Designing an antibody against a gammaproteobacterial SCP2 domain-containing protein

The site on this SCP2 domain-containing protein from Gammaproteobacteria posed a problem of mixed chemistry. Acidic side chains, which are costly to bury without a partner, lay among amides, aromatic rings and aliphatic groups. An antibody Fv had to cover the nonpolar surface while satisfying the polar groups beside it. All structures, and all gains, losses and ties reported here, were computed rather than measured.

Target sequence: MDLDELNAYLARLHGLATVEKINVPTEQASGSLKIKFNGDIGTRDNGEIEVEFLDVDSLSLAFSLVGPIKIVIANELVSSYLNENYLETNFNFYQLIDDVGVKWWIYAKNFRAKKLPAFYK

Starting antibody: VH: QVQLLESGGGLVQPGGSLRLSCAASGFTSENDYDSWVRQAPGKGLEWVSGIRVLGLRTYYADSVKGRFTISRDNSKNTLYLQMNSLRAEDTAVYYCARDSWDPETKTQENYWGQGTLVTVSS VL: QSVLTQPPSASGTPGQRVTISCSGSSSNFEKSFFSWYQQLPGTAPKLLIYKNNERPSGVPDRFSGSKSGTSASLAISGLQSEDEADYYCSARDRSTGVIVFGGGTKLTVL

The predicted pose of the binder on its target:
Amino acid sequence: MDLDELNAYLARLHGLATVEKINVPTEQASGSLKIKFNGDIGTRDNGEIEVEFLDVDSLSLAFSLVGPIKIVIANELVSSYLNENYLETNFNFYQLIDDVGVKWWIYAKNFRAKKLPAFYK
Amino acid sequence: QVQLLESGGGLVQPGGSLRLSCAASGFTSENDYDSWVRQAPGKGLEWVSGIRVLGLRTYYADSVKGRFTISRDNSKNTLYLQMNSLRAEDTAVYYCARDSWDPETKTQENYWGQGTLVTVSS
Amino acid sequence: QSVLTQPPSASGTPGQRVTISCSGSSSNFEKSFFSWYQQLPGTAPKLLIYKNNERPSGVPDRFSGSKSGTSASLAISGLQSEDEADYYCSARDRSTGVIVFGGGTKLTVL
């Protein structure tokens, strides 16, 4: 699933985003961040989606994140947040944006997304 | 103003272990980068390991990978270097260093401790 | 392994301009920022130049840096006797995150 496909899916999810897991790096293992994007009560048509950011270098998470969320790659802005001397090759500066603005950002190599089974009444 | 003070150096036998500490005082930013840099007697500088103060990634020179572990205790503003399986070629003065970066002005300052000597000898 | 190569020595007389070169062995340094450090005898290193050509607070503008491709240069104008020191270049290999120091250059002021 590419980013455009993911954003089309996320546009329909209006619930609270939850951090499912943070893997802290060990000797040779990179860190990761797994987020579940939830649907609203009464939404009929879509299952929820998990997004896992891989090889996470740095992040900033606001207290809450409520959908719909758009994820953008904003590499041109990274120097306003991180020291340019320590940037990585082939990493992306991801911003997670709600209707107020940027709520979370994650500096990581890539992401993967997994659709969760839909539940209907 | 940042001040750095290393401790934990000493004499150790080959194959032994030692833990270095670097206590920092003064302001710490989430964008700071901490390093261990060593200098063998009469030799040049060799970067050993680095960590972003609030980052999730650690970095190591090939010469120490698998033997040394860098970590931080942010509640104590203290950087650590755990050194295992020490060899004679690890004999050096070990410095901690910090690059402090201000994202608003996009300027960098750099701070060094005075070093702590590690001697690995039979 | 990526290497930064410096001449082992350099010299000049007071008032002259001296340059110290730093050559990177790997294309991975093409997009790296170079730093320069001064080490006076018996002291910890001191940063002179970061981001190829920027000076931290308190470093006089007679120290200047430049970069071309995978190579960097430190220039010291108006050479003074207190500039006699060891000088190191450094860069981060962006593919691995490893920081490399050059072998150092001993500057003698004649």

Antibody residues are labelled heavy or light and numbered sequentially along each chain; residues with neither label belong to the target. Each candidate was built from the current lead, initially the starting antibody, and compared with it.

1. In the candidate with isoleucine in place of both heavy Tyr33 (CDR-H1) and heavy Leu56 (CDR-H2), the predicted interaction with the target was weakened. The tyrosine had rested against Tyr86, while the leucine had covered Pro25 and Val56 and shared a backbone hydrogen bond with Asp57. The candidate could not be placed reliably, so its new contacts were unknown. Losing a ring or moving an aliphatic branch might each have spoiled the fit. The starting antibody was kept.

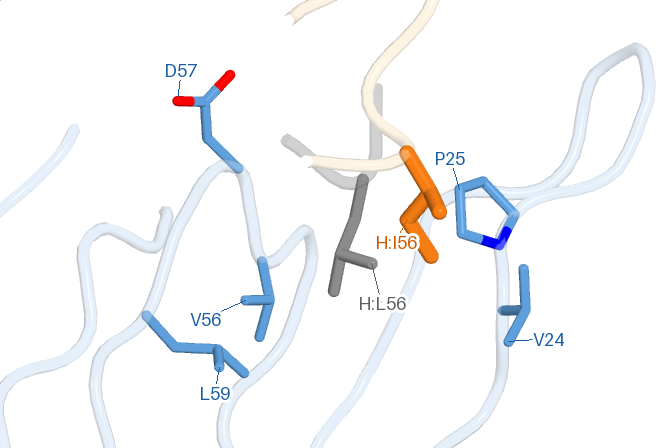
Isoleucine in place of heavy Leu56, laid onto the earlier pose near Pro25, Val56 and Asp57, with the old side chain gray, the new one orange and target residues blue. Only one of the repeated predictions is pictured each time, with dashes for its possible hydrogen bonds; the text goes by what most predictions agree on, which may be fewer bonds.

2. In this model, arginine in place of heavy Lys106 (CDR-H3), with glycine in place of light Ser95 (CDR-L3), appeared to leave the antibody no better or worse at binding. The lysine had only grazed Ser79, whereas arginine hydrogen-bonded to it and formed a salt bridge with Glu84. However, the serine's faint contact with Thr89 disappeared, as did the packing of heavy Tyr59 against Glu88. Gains and losses may have cancelled, and neither swap was retained.

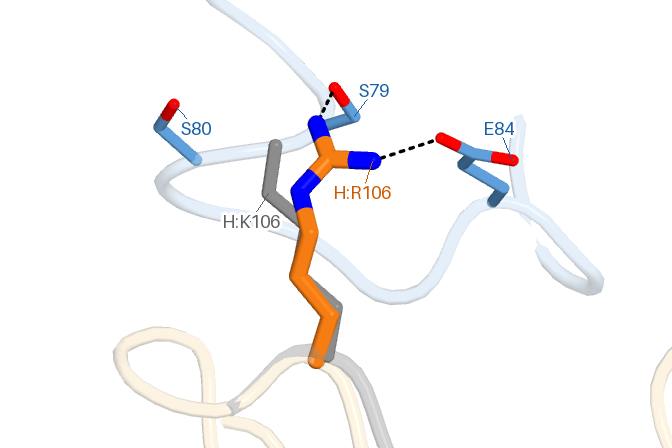
Arginine in place of heavy Lys106, with target Ser79, Ser80 and Glu84.

3. Leucine in place of heavy Tyr33, with phenylalanine in place of heavy Arg52 (CDR-H2), greatly weakened predicted affinity. The arginine had formed a salt bridge with Asp57 and a hydrogen bond to the backbone of Tyr86, and a phenyl ring could supply neither. No dependable pose emerged. Stripping two partners from Tyr86 and a countercharge from Asp57 was a plausible cause, and the pair was discarded.

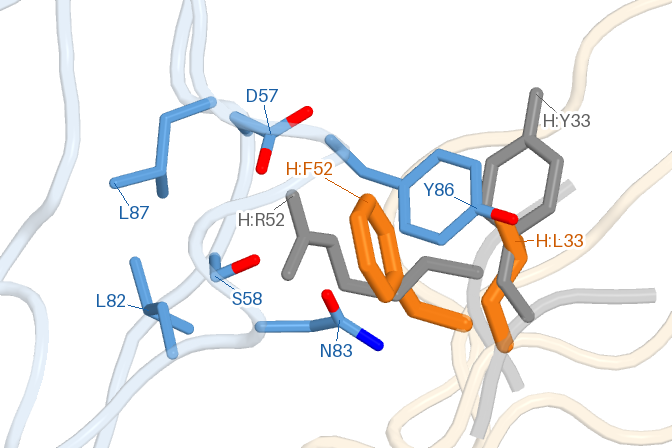
Phenylalanine in place of heavy Arg52 and leucine in place of heavy Tyr33, with target residues including Asp57 and Tyr86.

4. With leucine in place of heavy Tyr33 and histidine in place of heavy Leu56, the predicted hold on the target was looser than the current lead's. The pose was again uncertain. The swaps removed the ring beside Tyr86 and put a polar imidazole where leucine had met nonpolar Pro25 and Val56. Either could have been responsible, and both were dropped.

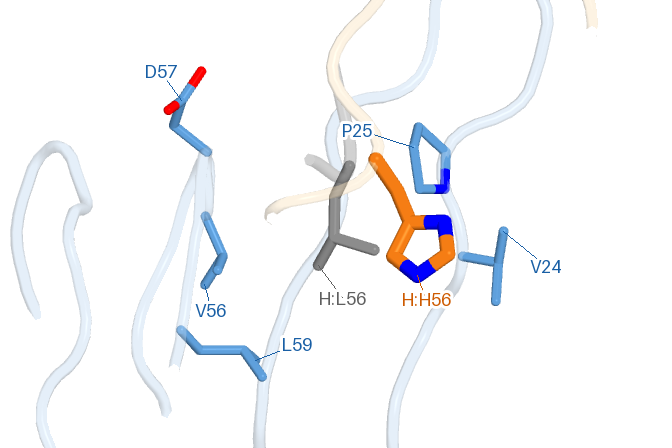
Histidine in place of heavy Leu56, laid onto the earlier pose near target Pro25, Val56 and Asp57.

5. With glutamate in place of light Ile99 (CDR-L3), computed binding strength seemed higher than for the current lead. The contacts did not explain this. Isoleucine had brushed Tyr86, glutamate made no lasting contact, and two hydrogen bonds were lost, from heavy Arg52 to the Tyr86 backbone and from heavy Tyr59 to Asp57. An indirect effect on the antibody's loops was possible. This candidate became the current lead.

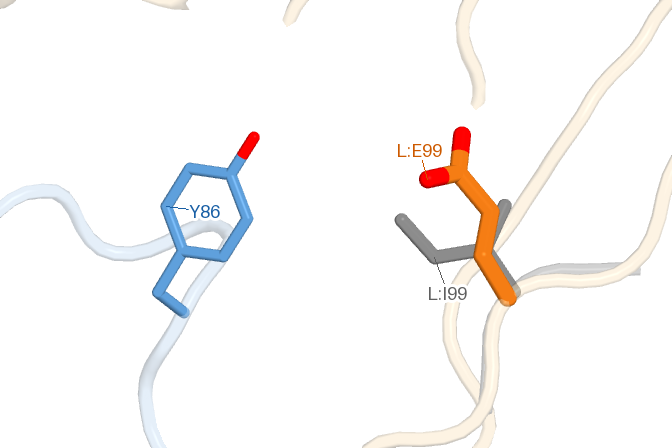
Glutamate in place of light Ile99, with target Tyr86.

6. With serine in place of heavy Asp99 (CDR-H3), affinity declined in silico. Both residues packed against Tyr86 and hydrogen-bonded to it, so the contacts alone gave no reason. A carboxylate generally accepts a stronger hydrogen bond from a phenol than a neutral hydroxyl does, which may have mattered. The aspartate stayed.

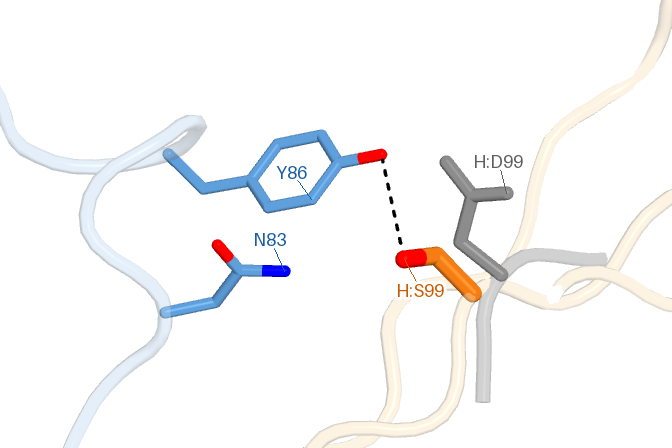
Serine in place of heavy Asp99, with target Asn83 and Tyr86.

7. In the candidate with isoleucine in place of heavy Leu56 and tyrosine in place of light Phe33 (CDR-L1), the modelled interaction was weakened. In the current lead, the leucine packed against Val56 and shared a backbone hydrogen bond with Gly31; isoleucine merely skimmed Pro25. Tyrosine lay against Glu84 and Asn85 just as phenylalanine had. Suspicion therefore fell on isoleucine, which branches closer to the backbone, although the swaps were not separated. Neither was kept.

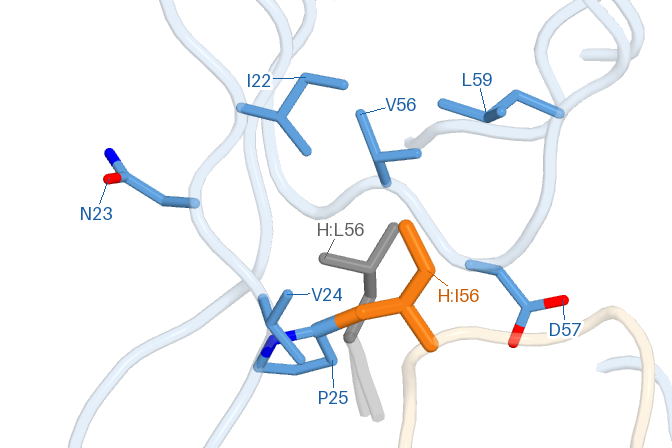
Isoleucine in place of heavy Leu56, with target residues including Ile22, Pro25 and Val56.

8. Proline in place of heavy Glu30 (CDR-H1), with alanine in place of heavy Gly55 (CDR-H2), appeared to leave the modelled antibody worse at binding. Little changed at the interface: the glutamate's marginal contact with Leu59 vanished, and alanine grazed Pro25 as glycine had. Both swaps restricted the backbone angles available, so loop strain was a possible cause. The current lead stood.

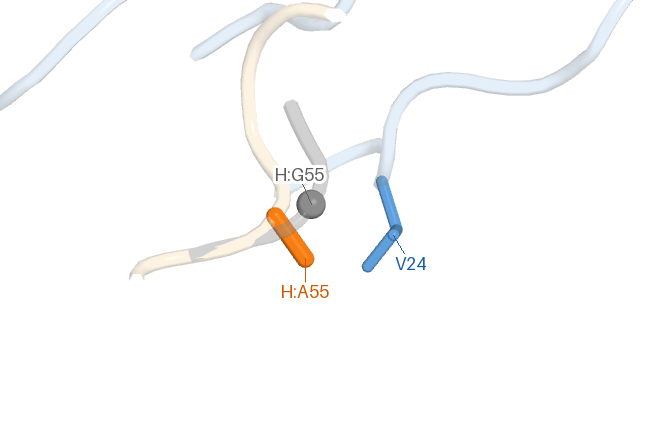
Alanine in place of heavy Gly55, with target Val24.

9. Lysine in place of heavy Arg52, with leucine in place of heavy Gln108 (CDR-H3), weakened predicted affinity. Arginine had packed against Asp57 and Tyr86 and paired with the Asp57 charge. Lysine kept the salt bridge and the Tyr86 packing, and added a bridge to Glu88 and a hydrogen bond to the Tyr86 backbone. Leucine, however, exchanged the glutamine's hydrogen bond with Asn83 for packing against Asn85. That loss, or the loss of arginine's broad guanidinium group, may have outweighed the additions. Both swaps were set aside.

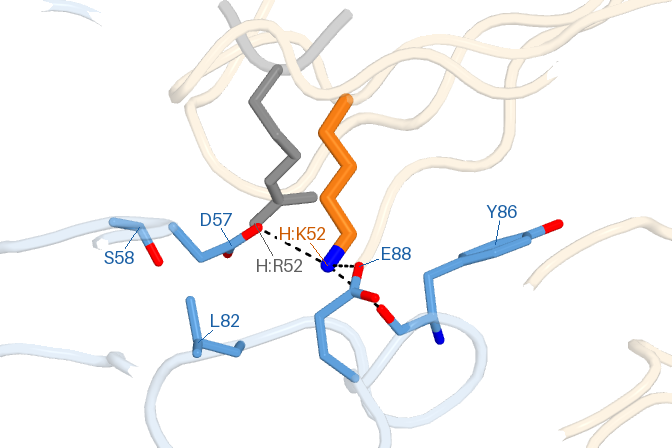
Lysine in place of heavy Arg52, with target residues including Asp57, Tyr86 and Glu88.

10. With aspartate in place of heavy Leu56 and leucine in place of heavy Pro103 (CDR-H3), the predicted hold was looser. Proline had only skirted Ser80 and Tyr81, whereas the new leucine packed against Tyr81 and Leu82, and heavy Lys106 gained packing and a hydrogen bond with Ser80. But aspartate lost the Gly31 and Val56 contacts, and heavy Arg57 stopped packing against Asp57. A carboxylate was probably ill suited to a nonpolar patch bordered by acids. The current lead was unchanged.

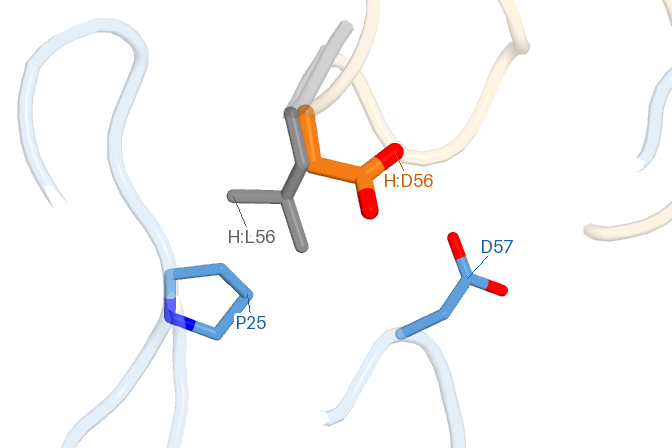
Aspartate in place of heavy Leu56 near target Pro25 and Asp57, with the old antibody laid onto the new pose.

11. With serine in place of heavy Leu54 (CDR-H2) and lysine in place of light Arg94 (CDR-L3), predicted binding strength seemed higher. Leucine had made only glancing contact with Ser58 and Leu59, while the small, polar serine hydrogen-bonded to the Asp57 backbone. Lysine gave up the arginine's backbone hydrogen bonds with Thr89 and lightly touched Glu84, Asn85 and Leu87. CDR-H1 also engaged: heavy Glu30 packed against Trp105, and heavy Asn31 met Leu82 and hydrogen-bonded to the Tyr81 backbone. The heavy chain may have seated more closely, though neither swap could be credited alone. Both were carried forward.

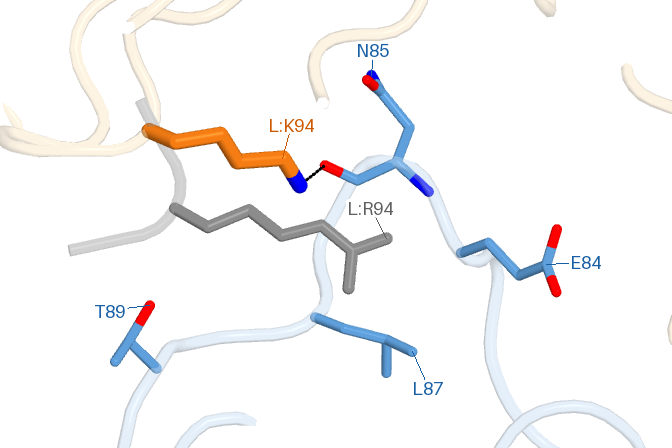
Lysine in place of light Arg94, with target Glu84, Asn85, Leu87 and Thr89.

12. With tyrosine in place of heavy Leu56, affinity declined sharply in silico. Leucine had nestled against Ile22, Gly31 and Val56, with a backbone hydrogen bond to Gly31; tyrosine packed only against Pro25. Heavy Glu30, Asn31 and Arg52 lost their packing against Trp105, Leu82 and Asp57, respectively. New hydrogen bonds from heavy Arg52 and light Arg92 to the backbone of Tyr86 and Leu87 did not compensate. This single swap suggested that the patch required leucine's particular shape, and leucine remained.

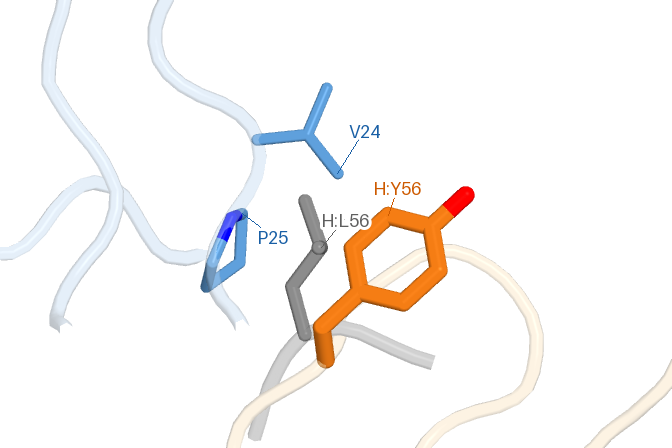
Tyrosine in place of heavy Leu56 near target Val24 and Pro25, with the old antibody laid onto the new pose.

13. In the candidate with histidine in place of light Phe33, the predicted interaction was preserved. Either ring lay against Glu84 and Asn85, suggesting that this polar surface accepted a flat side chain without demanding a strongly hydrophobic one. Phenylalanine was kept.

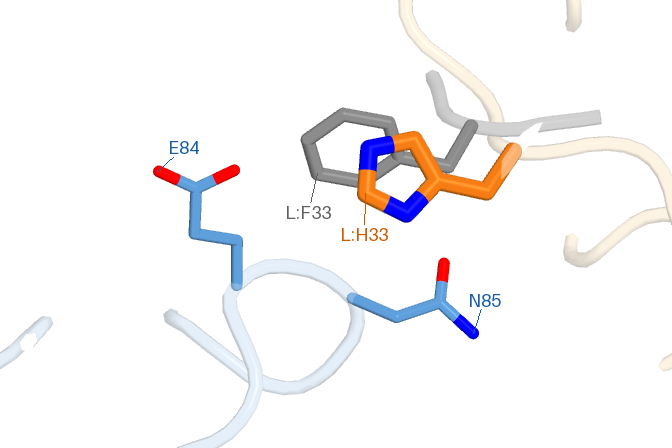
Histidine in place of light Phe33, with target Glu84 and Asn85.

14. In this model, glutamate in place of heavy Gln108, with glutamine in place of light Gly97 (CDR-L3), appeared to leave the antibody better at binding. Glutamate preserved the hydrogen bond to Asn83, perhaps as a stronger acceptor. Glycine had made no lasting contact, but glutamine reached Glu88 and packed against it, and heavy Trp101 added packing with Tyr81. The individual contributions were unresolved, and both swaps entered the current lead.

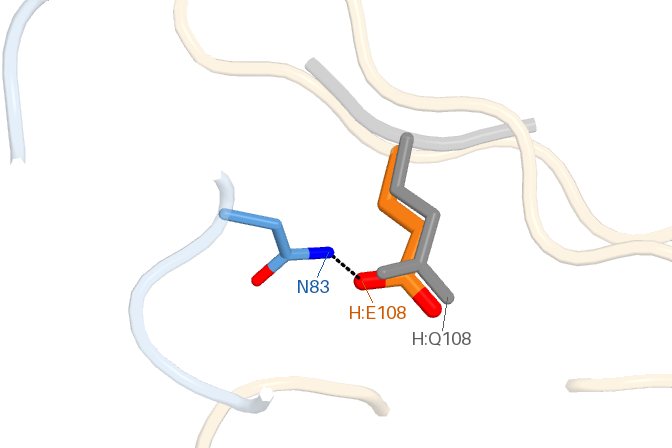
Glutamate in place of heavy Gln108, with target Asn83.

15. Alanine in place of heavy Val53 (CDR-H2), with lysine in place of heavy Thr107 (CDR-H3), improved predicted affinity. Neither position made steady contact with the target before or after, although heavy Asn31 gained a hydrogen bond to the Asn83 backbone. A small adjustment of the loops, or attraction between lysine and the acidic target, might have contributed, but direct contacts offered no explanation. Both swaps were adopted.

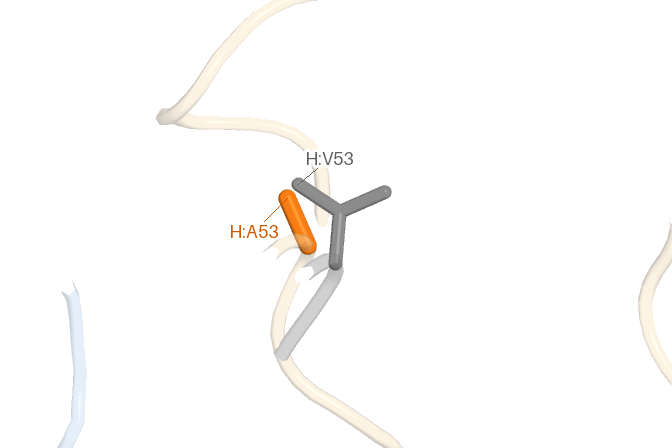
Alanine in place of heavy Val53, with no target residue near enough to be drawn.

16. With threonine in place of heavy Lys106 and serine in place of light Arg92 (CDR-L3), the predicted hold was far looser. Threonine packed against Ser80 instead of hydrogen-bonding to the Ser79 backbone, and serine lost the arginine's packing against Tyr86. The pose shifted. Heavy Asn31 lost its side-chain contacts with Tyr81, Leu82 and Asn83, while heavy Asn31 and Asp32 formed backbone hydrogen bonds to Asn83 and Tyr86, and heavy Tyr33 met Asn85. Shortening two long, positive side chains probably cost both reach and charge complementarity. The pair was rejected.

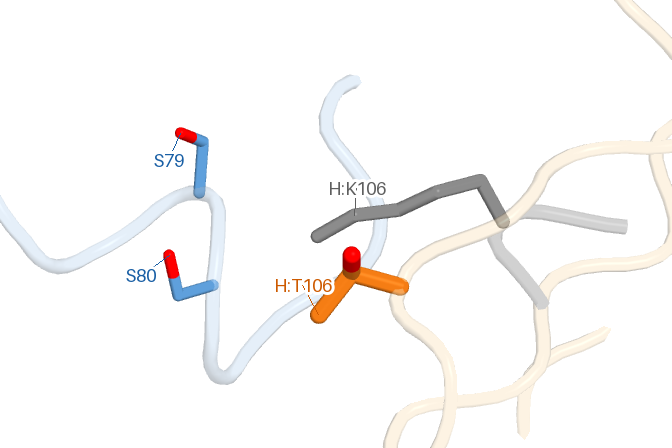
Threonine in place of heavy Lys106, with target Ser79 and Ser80.

Candidate 15 was the best overall, with a confidently modelled interface and predicted binding far better than at the start. It carried heavy Ala53, Ser54, Lys107 and Glu108, and light Lys94, Gln97 and Glu99.

Final antibody: VH: QVQLLESGGGLVQPGGSLRLSCAASGFTSENDYDSWVRQAPGKGLEWVSGIRASGLRTYYADSVKGRFTISRDNSKNTLYLQMNSLRAEDTAVYYCARDSWDPETKKEENYWGQGTLVTVSS VL: QSVLTQPPSASGTPGQRVTISCSGSSSNFEKSFFSWYQQLPGTAPKLLIYKNNERPSGVPDRFSGSKSGTSASLAISGLQSEDEADYYCSARDKSTQVEVFGGGTKLTVL

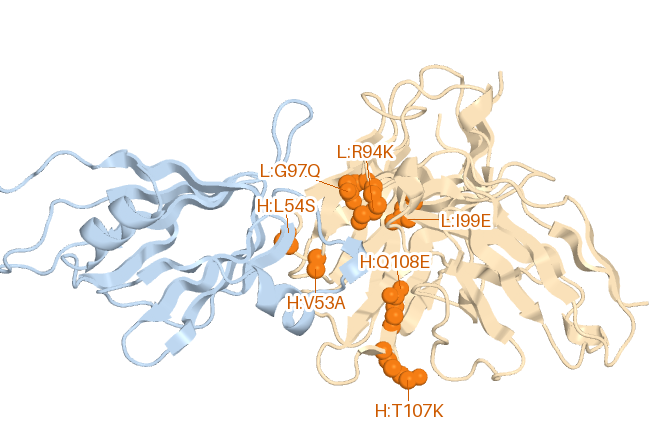
The final complex, with the target pale blue, the antibody pale orange and side chains differing from the start shown as orange spheres.

The predictions favored a binder that surrounded Tyr86, with a ring at heavy 33, a carboxylate at heavy 99 and a long arginine at light 92. They favored leucine at heavy 56 for the patch formed by Ile22, Val24, Gly31 and Val56. In the final model, the acids Asp57, Glu88 and Glu84 were met by positive charges from heavy Arg52, heavy Arg57 and light Lys51, respectively, while heavy Trp101 covered Tyr81, Leu82 and Asn83. Polar side chains suited the rest: heavy Glu108 bonded to Asn83, and heavy Asn31, Ser54 and Lys106 and light Lys94 bonded to the target's backbone. Light 33 accepted either phenylalanine or histidine.

The clearest changes to avoid, each tested alone, were tyrosine at heavy 56 and serine at heavy 99. Paired swaps also argued, less decisively, against other replacements of heavy Leu56, aliphatic residues at heavy 33 or 108, replacing heavy Arg52, and shortening heavy Lys106 and light Arg92 together. Added contacts were no guarantee of higher predicted affinity, and some favored swaps lay at positions with no steady contact with the target.